User: A loop tryptophan, one of a pair set among many acidic residues, marks a site on the DUF6894 domain-containing protein from Microvirga.

The target is: MRCYFNLVNGSEKIPDPDGIEVRDLKQAYAQALKAIEELREEDDASEGDWSNWSLEVTDSTGSVLFHINLGNSLH

The starting minibinder, 78 residues in three helices, is: SKKEEEAIEEIEELIEEIEEVKELTDDPVLRDFLSFLLEYLRRLRSGEIDFRSNRPAFLFIKWLNRRDKARVREELNQ

A model of the two together, with the target as the first chain:
């Protein structure tokens, strides 16, 4: 199955036009967490305001499979 | 300020990287998307949208660009 990682907040959306191929939702979630970890590691000095952002993961029809709020503390 | 100068330099570097990827692909869908990303980055550089509150979007664009570069390299390796 193909899933699309869209970054969203109330006023902005950065769509994922290409997506990635995954076996199932479990793999989609693991890939989403890995991407989030990479993004957080690159936020040098933790200067970004993540409180209103979410990673919205959809299928090829645009249906939301799940989303992850990025404003939560990540360890 | 020093942080503002570093942020502008980061944005300009990513703009250059995305322009390079755009020159490597003939896929019109990908090229249109890369143009969208460039416009978003220009808004960040100009201060039209706030960099701190859009830092996650900036980093996400960097992540997408790295993935797009990998895909383009795989296609060329055919």

What does the binder replacement Arg55Glu do?

Expert: All structures and binding effects here are computed rather than measured, and may be mistaken. Arg55, on helix 3, forms a salt bridge with target Asp43, hydrogen-bonds to the Glu42 backbone and rests against Gly48. The step is computed to be unfavorable, so the starting design remains the incumbent, the best so far. Glutamate sits near target Asp43, probably turning attraction into repulsion.

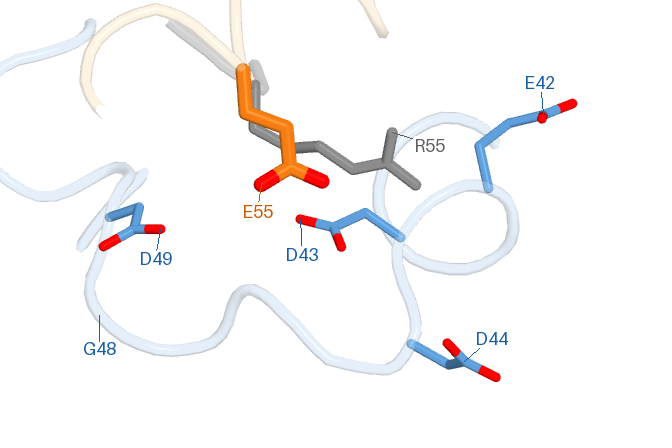
Arg55Glu is shown with the old side chain gray, the new one orange, and target Glu42, Asp43 and Gly48 blue. Only one of the repeated predictions is pictured each time, with dashes for its possible hydrogen bonds; the description keeps to bonds found in a majority of the models.

User: What about Ala57Thr, Arg67Gly and Arg71Glu together?

Expert: All lie on helix 3. Ala57 touches target Trp53, Arg67 pairs with target Asp16 and touches Ile20, and Arg71 pairs with target Asp18. This is computed to be strongly unfavorable. No reliable bound arrangement emerges, so contacts cannot explain it, though losing two positive charges and putting glycine in a helix are plausible causes.

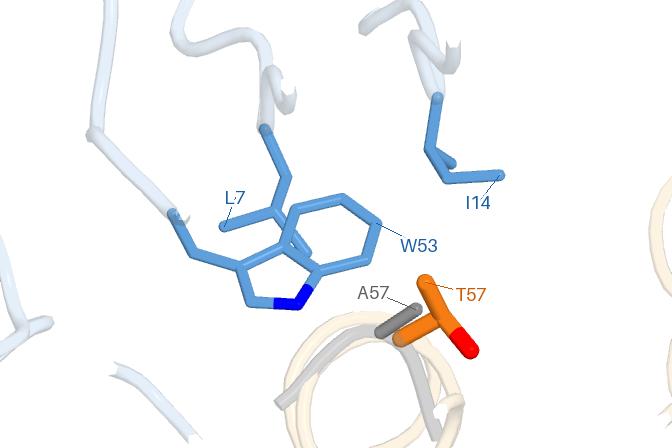
Ala57Thr appears with target Leu7, Ile14 and Trp53.

User: And Arg71Leu alone?

Expert: Giving up that salt bridge to target Asp18 is computed to be neutral, and the incumbent stays. Leucine only grazes the aspartate, suggesting that this ion pair is dispensable.

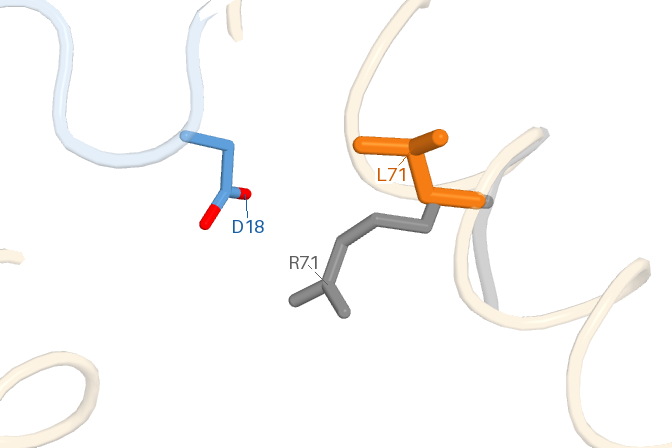
Arg71Leu is drawn beside target Asp18.

User: How do Glu6Arg and Phe33Tyr fare?

Expert: Glu6, on helix 1, has no lasting target contact, while Phe33, on helix 2, lies against target Pro15 and Pro17. The pair is computed to be favorable and is kept. Tyrosine retains both contacts and hydrogen-bonds to the Pro15 backbone. That bond may help, as may extra positive charge facing an acidic target.

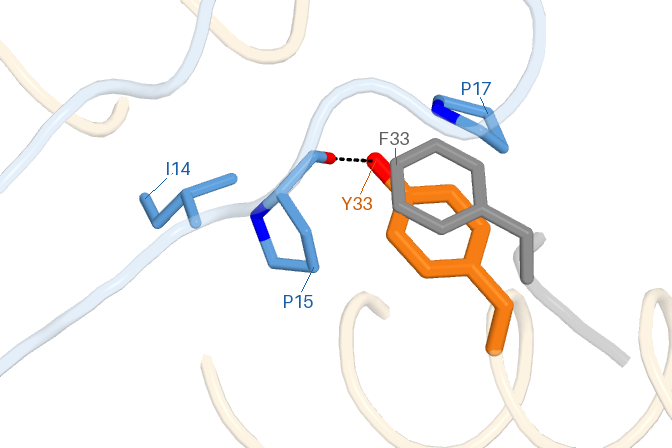
Phe33Tyr is shown with target Ile14, Pro15 and Pro17.

User: What follows from Val29Ser, Leu38Arg and Asp68Thr?

Expert: Val29 and Leu38, on helix 2, have no regular target partner, and Asp68, on helix 3, sits near the similarly charged target Asp18. Computed to be favorable, this design becomes the incumbent. Ser29 hydrogen-bonds to the backbone of target Pro17, Thr68 brushes that proline, and Arg38 stays free. Binder Arg43 gains a salt bridge to target Glu12, although Tyr33 lets go of target Pro15. Reduced repulsion and the new polar contacts could all contribute.

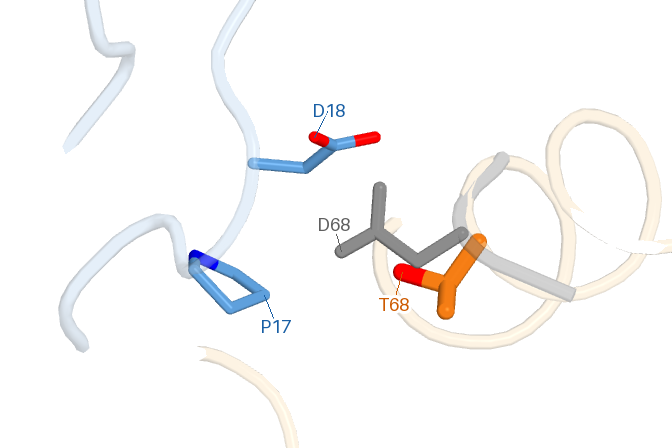
Asp68Thr appears beside target Pro17 and Asp18.

User: What does Asn54Ser do?

Expert: Asn54, on helix 3, leans on target Trp53. The replacement is computed to be favorable and carries forward. Serine makes no persistent target contact, and packing elsewhere is both gained and lost, so the contacts offer no clear explanation.

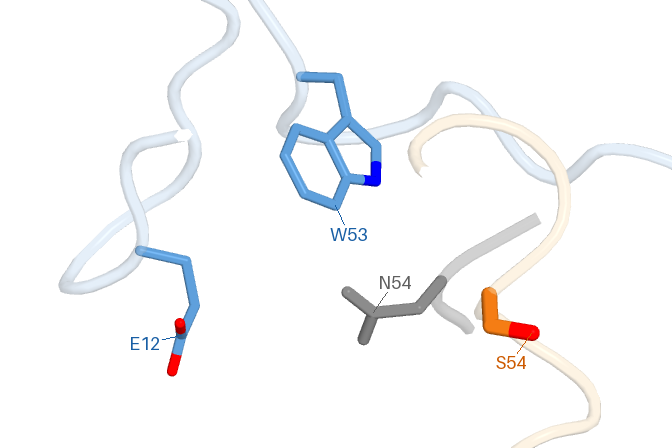
Asn54Ser is drawn with target Glu12 and Trp53.

User: How about Phe60Trp, Thr68Arg and Arg71Thr?

Expert: Phe60, in the middle of helix 3, nestles against target strand residues Asn6, Leu7, Ile14 and Leu55. Thr68 skims target Pro17 and Asp18, and Arg71 pairs with the latter. The combination is computed to be strongly unfavorable and is dropped. Trp60 reaches target Phe5, Ala35 and Leu39, Arg68 meets target Asp18, and Thr71 loses contact. The larger ring may fit poorly despite its wider reach, but its effect is not isolated.

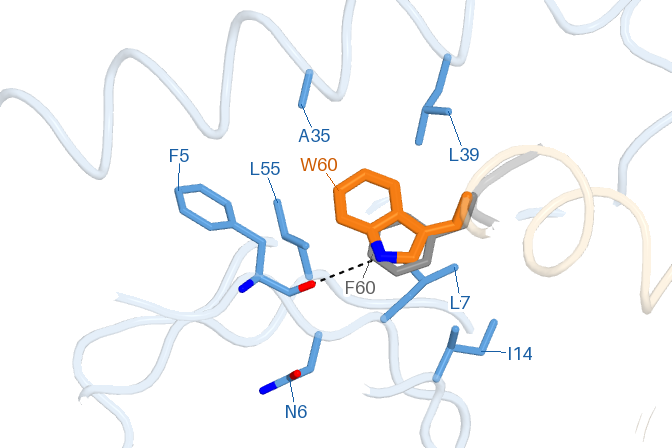
Phe60Trp is shown among target Phe5, Leu7, Ile14, Ala35, Leu39 and Leu55.

User: What happens with Asp32Met and Arg55Glu?

Expert: Asp32, on helix 2, has no stable target contact, whereas Arg55 still engages target Asp43 and the Glu42 backbone. This step is computed to be unfavorable, leaving the incumbent in place. Met32 settles on target Pro15 and Pro17, but Glu55 hardly reaches target Glu47 and Gly48. Given the first step, losing the arginine is the likelier cause.

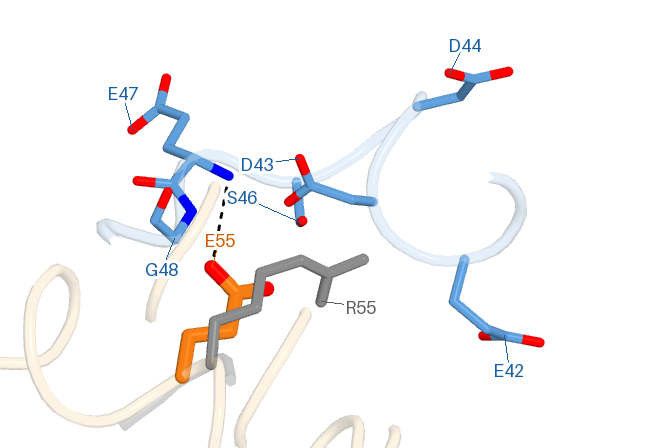
Arg55Glu appears with target Glu42, Asp43, Glu47 and Gly48.

User: And Phe36Glu, Phe60Leu and Arg67His?

Expert: Phe36, on helix 2, covers target Lys13, Ile14 and Pro15. Phe60 sits on the target's strands, and Arg67 holds target Asp16, the Gly19 backbone and Ile20. Together they are computed to be unfavorable, and none is kept. Glu36 retains only target Pro15, Leu60 shifts toward target Trp50 and Trp53, and His67 retains only target Ile20. Lost aromatic packing and the missing salt bridge may share the blame.

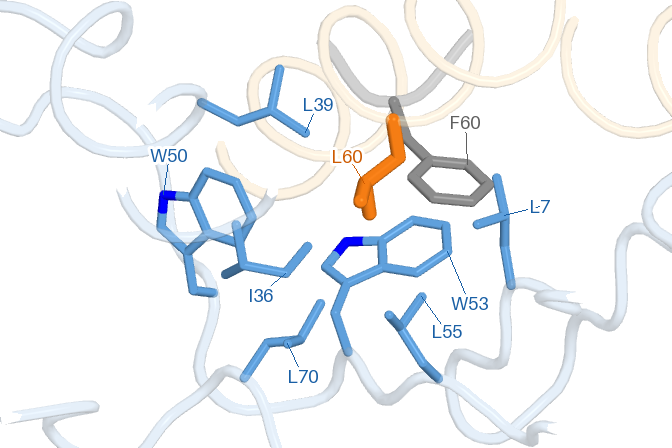
Phe60Leu is drawn among target Leu7, Trp50, Trp53 and Leu70.

User: What about Glu16Arg, Asp32Met and Arg73Met?

Expert: These sit on helices 1, 2 and 3 respectively, and none of the old residues consistently meets the target. The result is computed to be favorable, giving a new incumbent. Only Met32 makes contact, on target Pro15 and Pro17. Binder Ser29 now hydrogen-bonds to target Asp18, and binder Tyr40 to target Glu12. Nonpolar methionine plausibly suits proline rings better than aspartate does, though the other replacements may contribute.

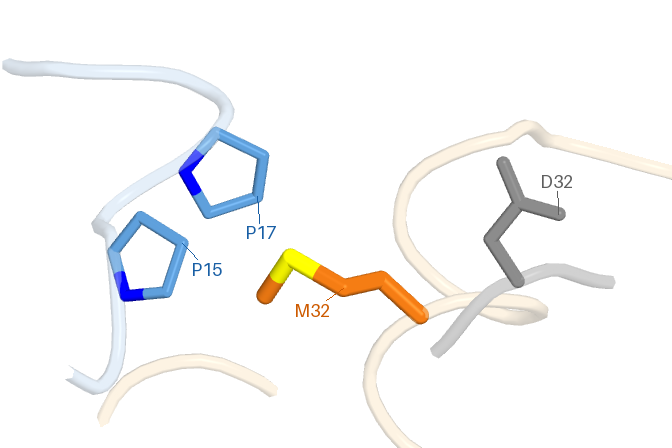
Asp32Met is shown by target Pro15 and Pro17, with the old binder laid onto the new pose.

User: How do Ile18Val, Phe36His and Arg55Glu turn out?

Expert: Ile18, on helix 1, has no regular target partner. Phe36 touches target Ile14 and Pro15, and Arg55 pairs with target Asp43. The set is computed to be strongly unfavorable and is discarded. His36 keeps only the proline contact, and Glu55 again lies near the aspartate, making charge reversal a likely contributor.

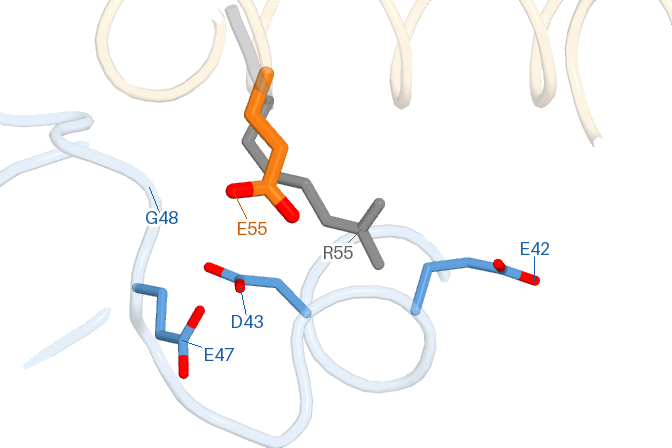
Arg55Glu appears near target Glu42, Asp43, Glu47 and Gly48.

User: And just Ile18Val with Arg55Glu?

Expert: The starting contacts are the same, with Ile18 free of the target and Arg55 on target Asp43 and Gly48. This too is computed to be strongly unfavorable and is dropped. The binder shifts position, and Glu55 merely grazes target Glu47. A large penalty therefore arises without Phe36His. Valine might add to it by disturbing the binder's own packing, but it is not tested alone.

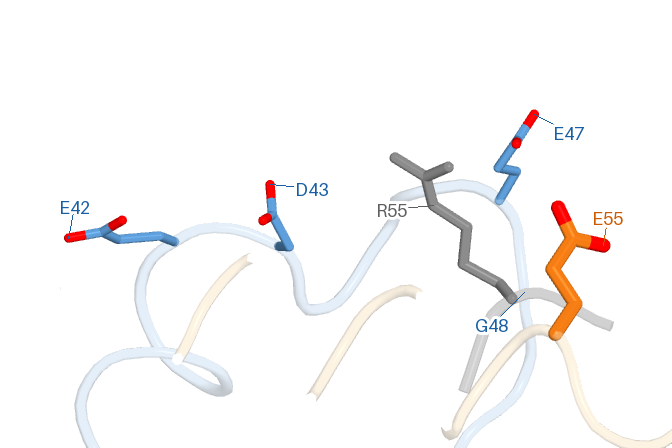
Arg55Glu is drawn with target Glu42, Asp43, Glu47 and Gly48.

User: What do Leu59His and Arg67Trp do?

Expert: Leu59, on helix 3, lies against target Glu42 and Asp43, while Arg67 holds target Asp16, Gly19 and Ile20. Replacing both is computed to be strongly unfavorable, so the incumbent stands. With no trustworthy model of the complex, the cause is uncertain. Tryptophan cannot form arginine's salt bridge, and histidine may pack less well than leucine.

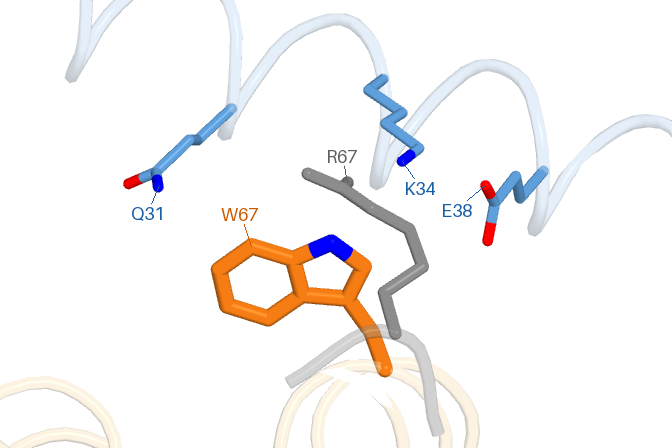
Arg67Trp is shown with target Gln31, Lys34 and Glu38, with the old binder laid onto the new pose.

User: How about Glu9Arg with Phe36His?

Expert: Glu9, on helix 1, lacks a lasting target contact, and Phe36 rests on target Ile14 and Pro15. The effect is computed to be neutral, and neither is adopted. Arg9 stays free and His36 still touches target Ile14, suggesting that another ring can serve here.

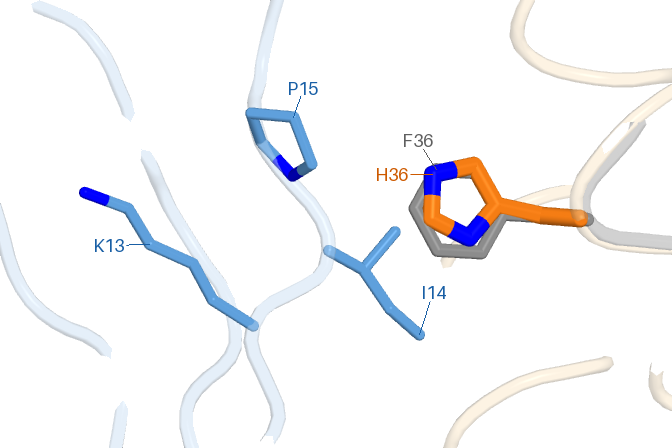
Phe36His appears beside target Lys13, Ile14 and Pro15.

User: And Glu10Ala with Lys22Leu?

Expert: Neither helix 1 residue steadily engages the target. This step is computed to be neutral, leaving the incumbent unchanged. The new side chains find no target partner either, which probably explains the indifference.

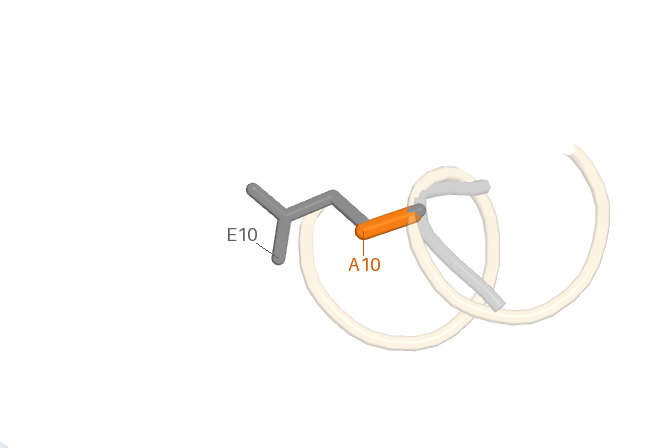
Glu10Ala is shown with no target residue close enough to draw.

User: What does Phe36Trp do?

Expert: Enlarging the ring over target Ile14 and Pro15 is computed to be neutral, so phenylalanine stays. Trp36 touches only the isoleucine, and binder Tyr40 loses its bond to target Glu12. Binder Arg55 switches its salt bridge from target Asp43 to Glu47, hinting that either acidic partner may do.

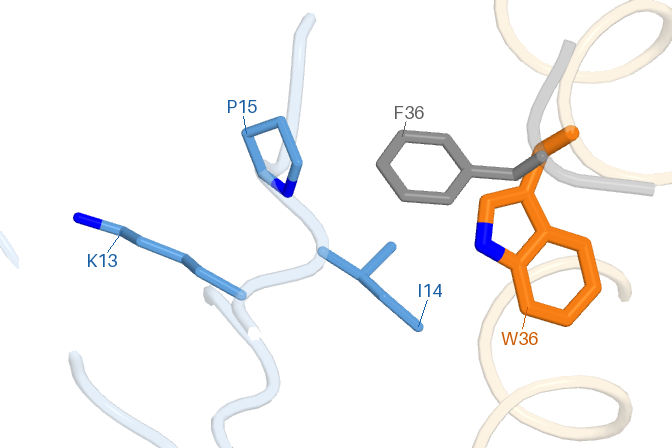
Phe36Trp is drawn with target Lys13, Ile14 and Pro15.

User: Which design comes out best, and what does this target want?

Expert: The best carries Glu6Arg, Glu16Arg, Val29Ser, Asp32Met, Phe33Tyr, Leu38Arg, Asn54Ser, Asp68Thr and Arg73Met. Against the start it is computed to be strongly favorable, with a confidently predicted interface.

Its sequence is: SKKEERAIEEIEELIREIEEVKELTDDPSLRMYLSFLREYLRRLRSGEIDFRSSRPAFLFIKWLNRRTKARVMEELNQ

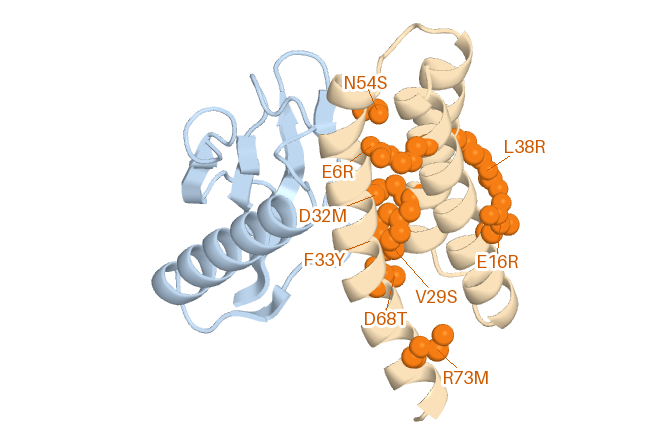
The final complex has the target pale blue, the binder pale orange, and side chains that differ from the start as orange spheres.

The predictions favor a helix 3 with a nonpolar center flanked by arginines. Binder Pro56 meets target Trp50 and Trp53, Leu59 rests on target Glu42 and Asp43, Phe60 covers target Leu7 and Ile14, and Trp63 lies on target Phe5 and Ala35 while hydrogen-bonding to Glu38. Pro56 and Trp63 are never varied, so their roles rest on modelled contacts alone. Binder Arg55, Arg66 and Arg67 pair with target Asp43, Glu42 and Asp16 respectively, whereas binder Arg71 can give way to leucine.

On helix 2, the favored design offers a small polar residue at 29, methionine at 32 and rings at 33 and 36 to the target's stretch from Ile14 to Asp18.

The predictions argue most clearly against glutamate at binder position 55. With less certainty, because those replacements come in groups, they also discourage an acid at 68, resizing Phe60, and giving up Leu59 or Arg67.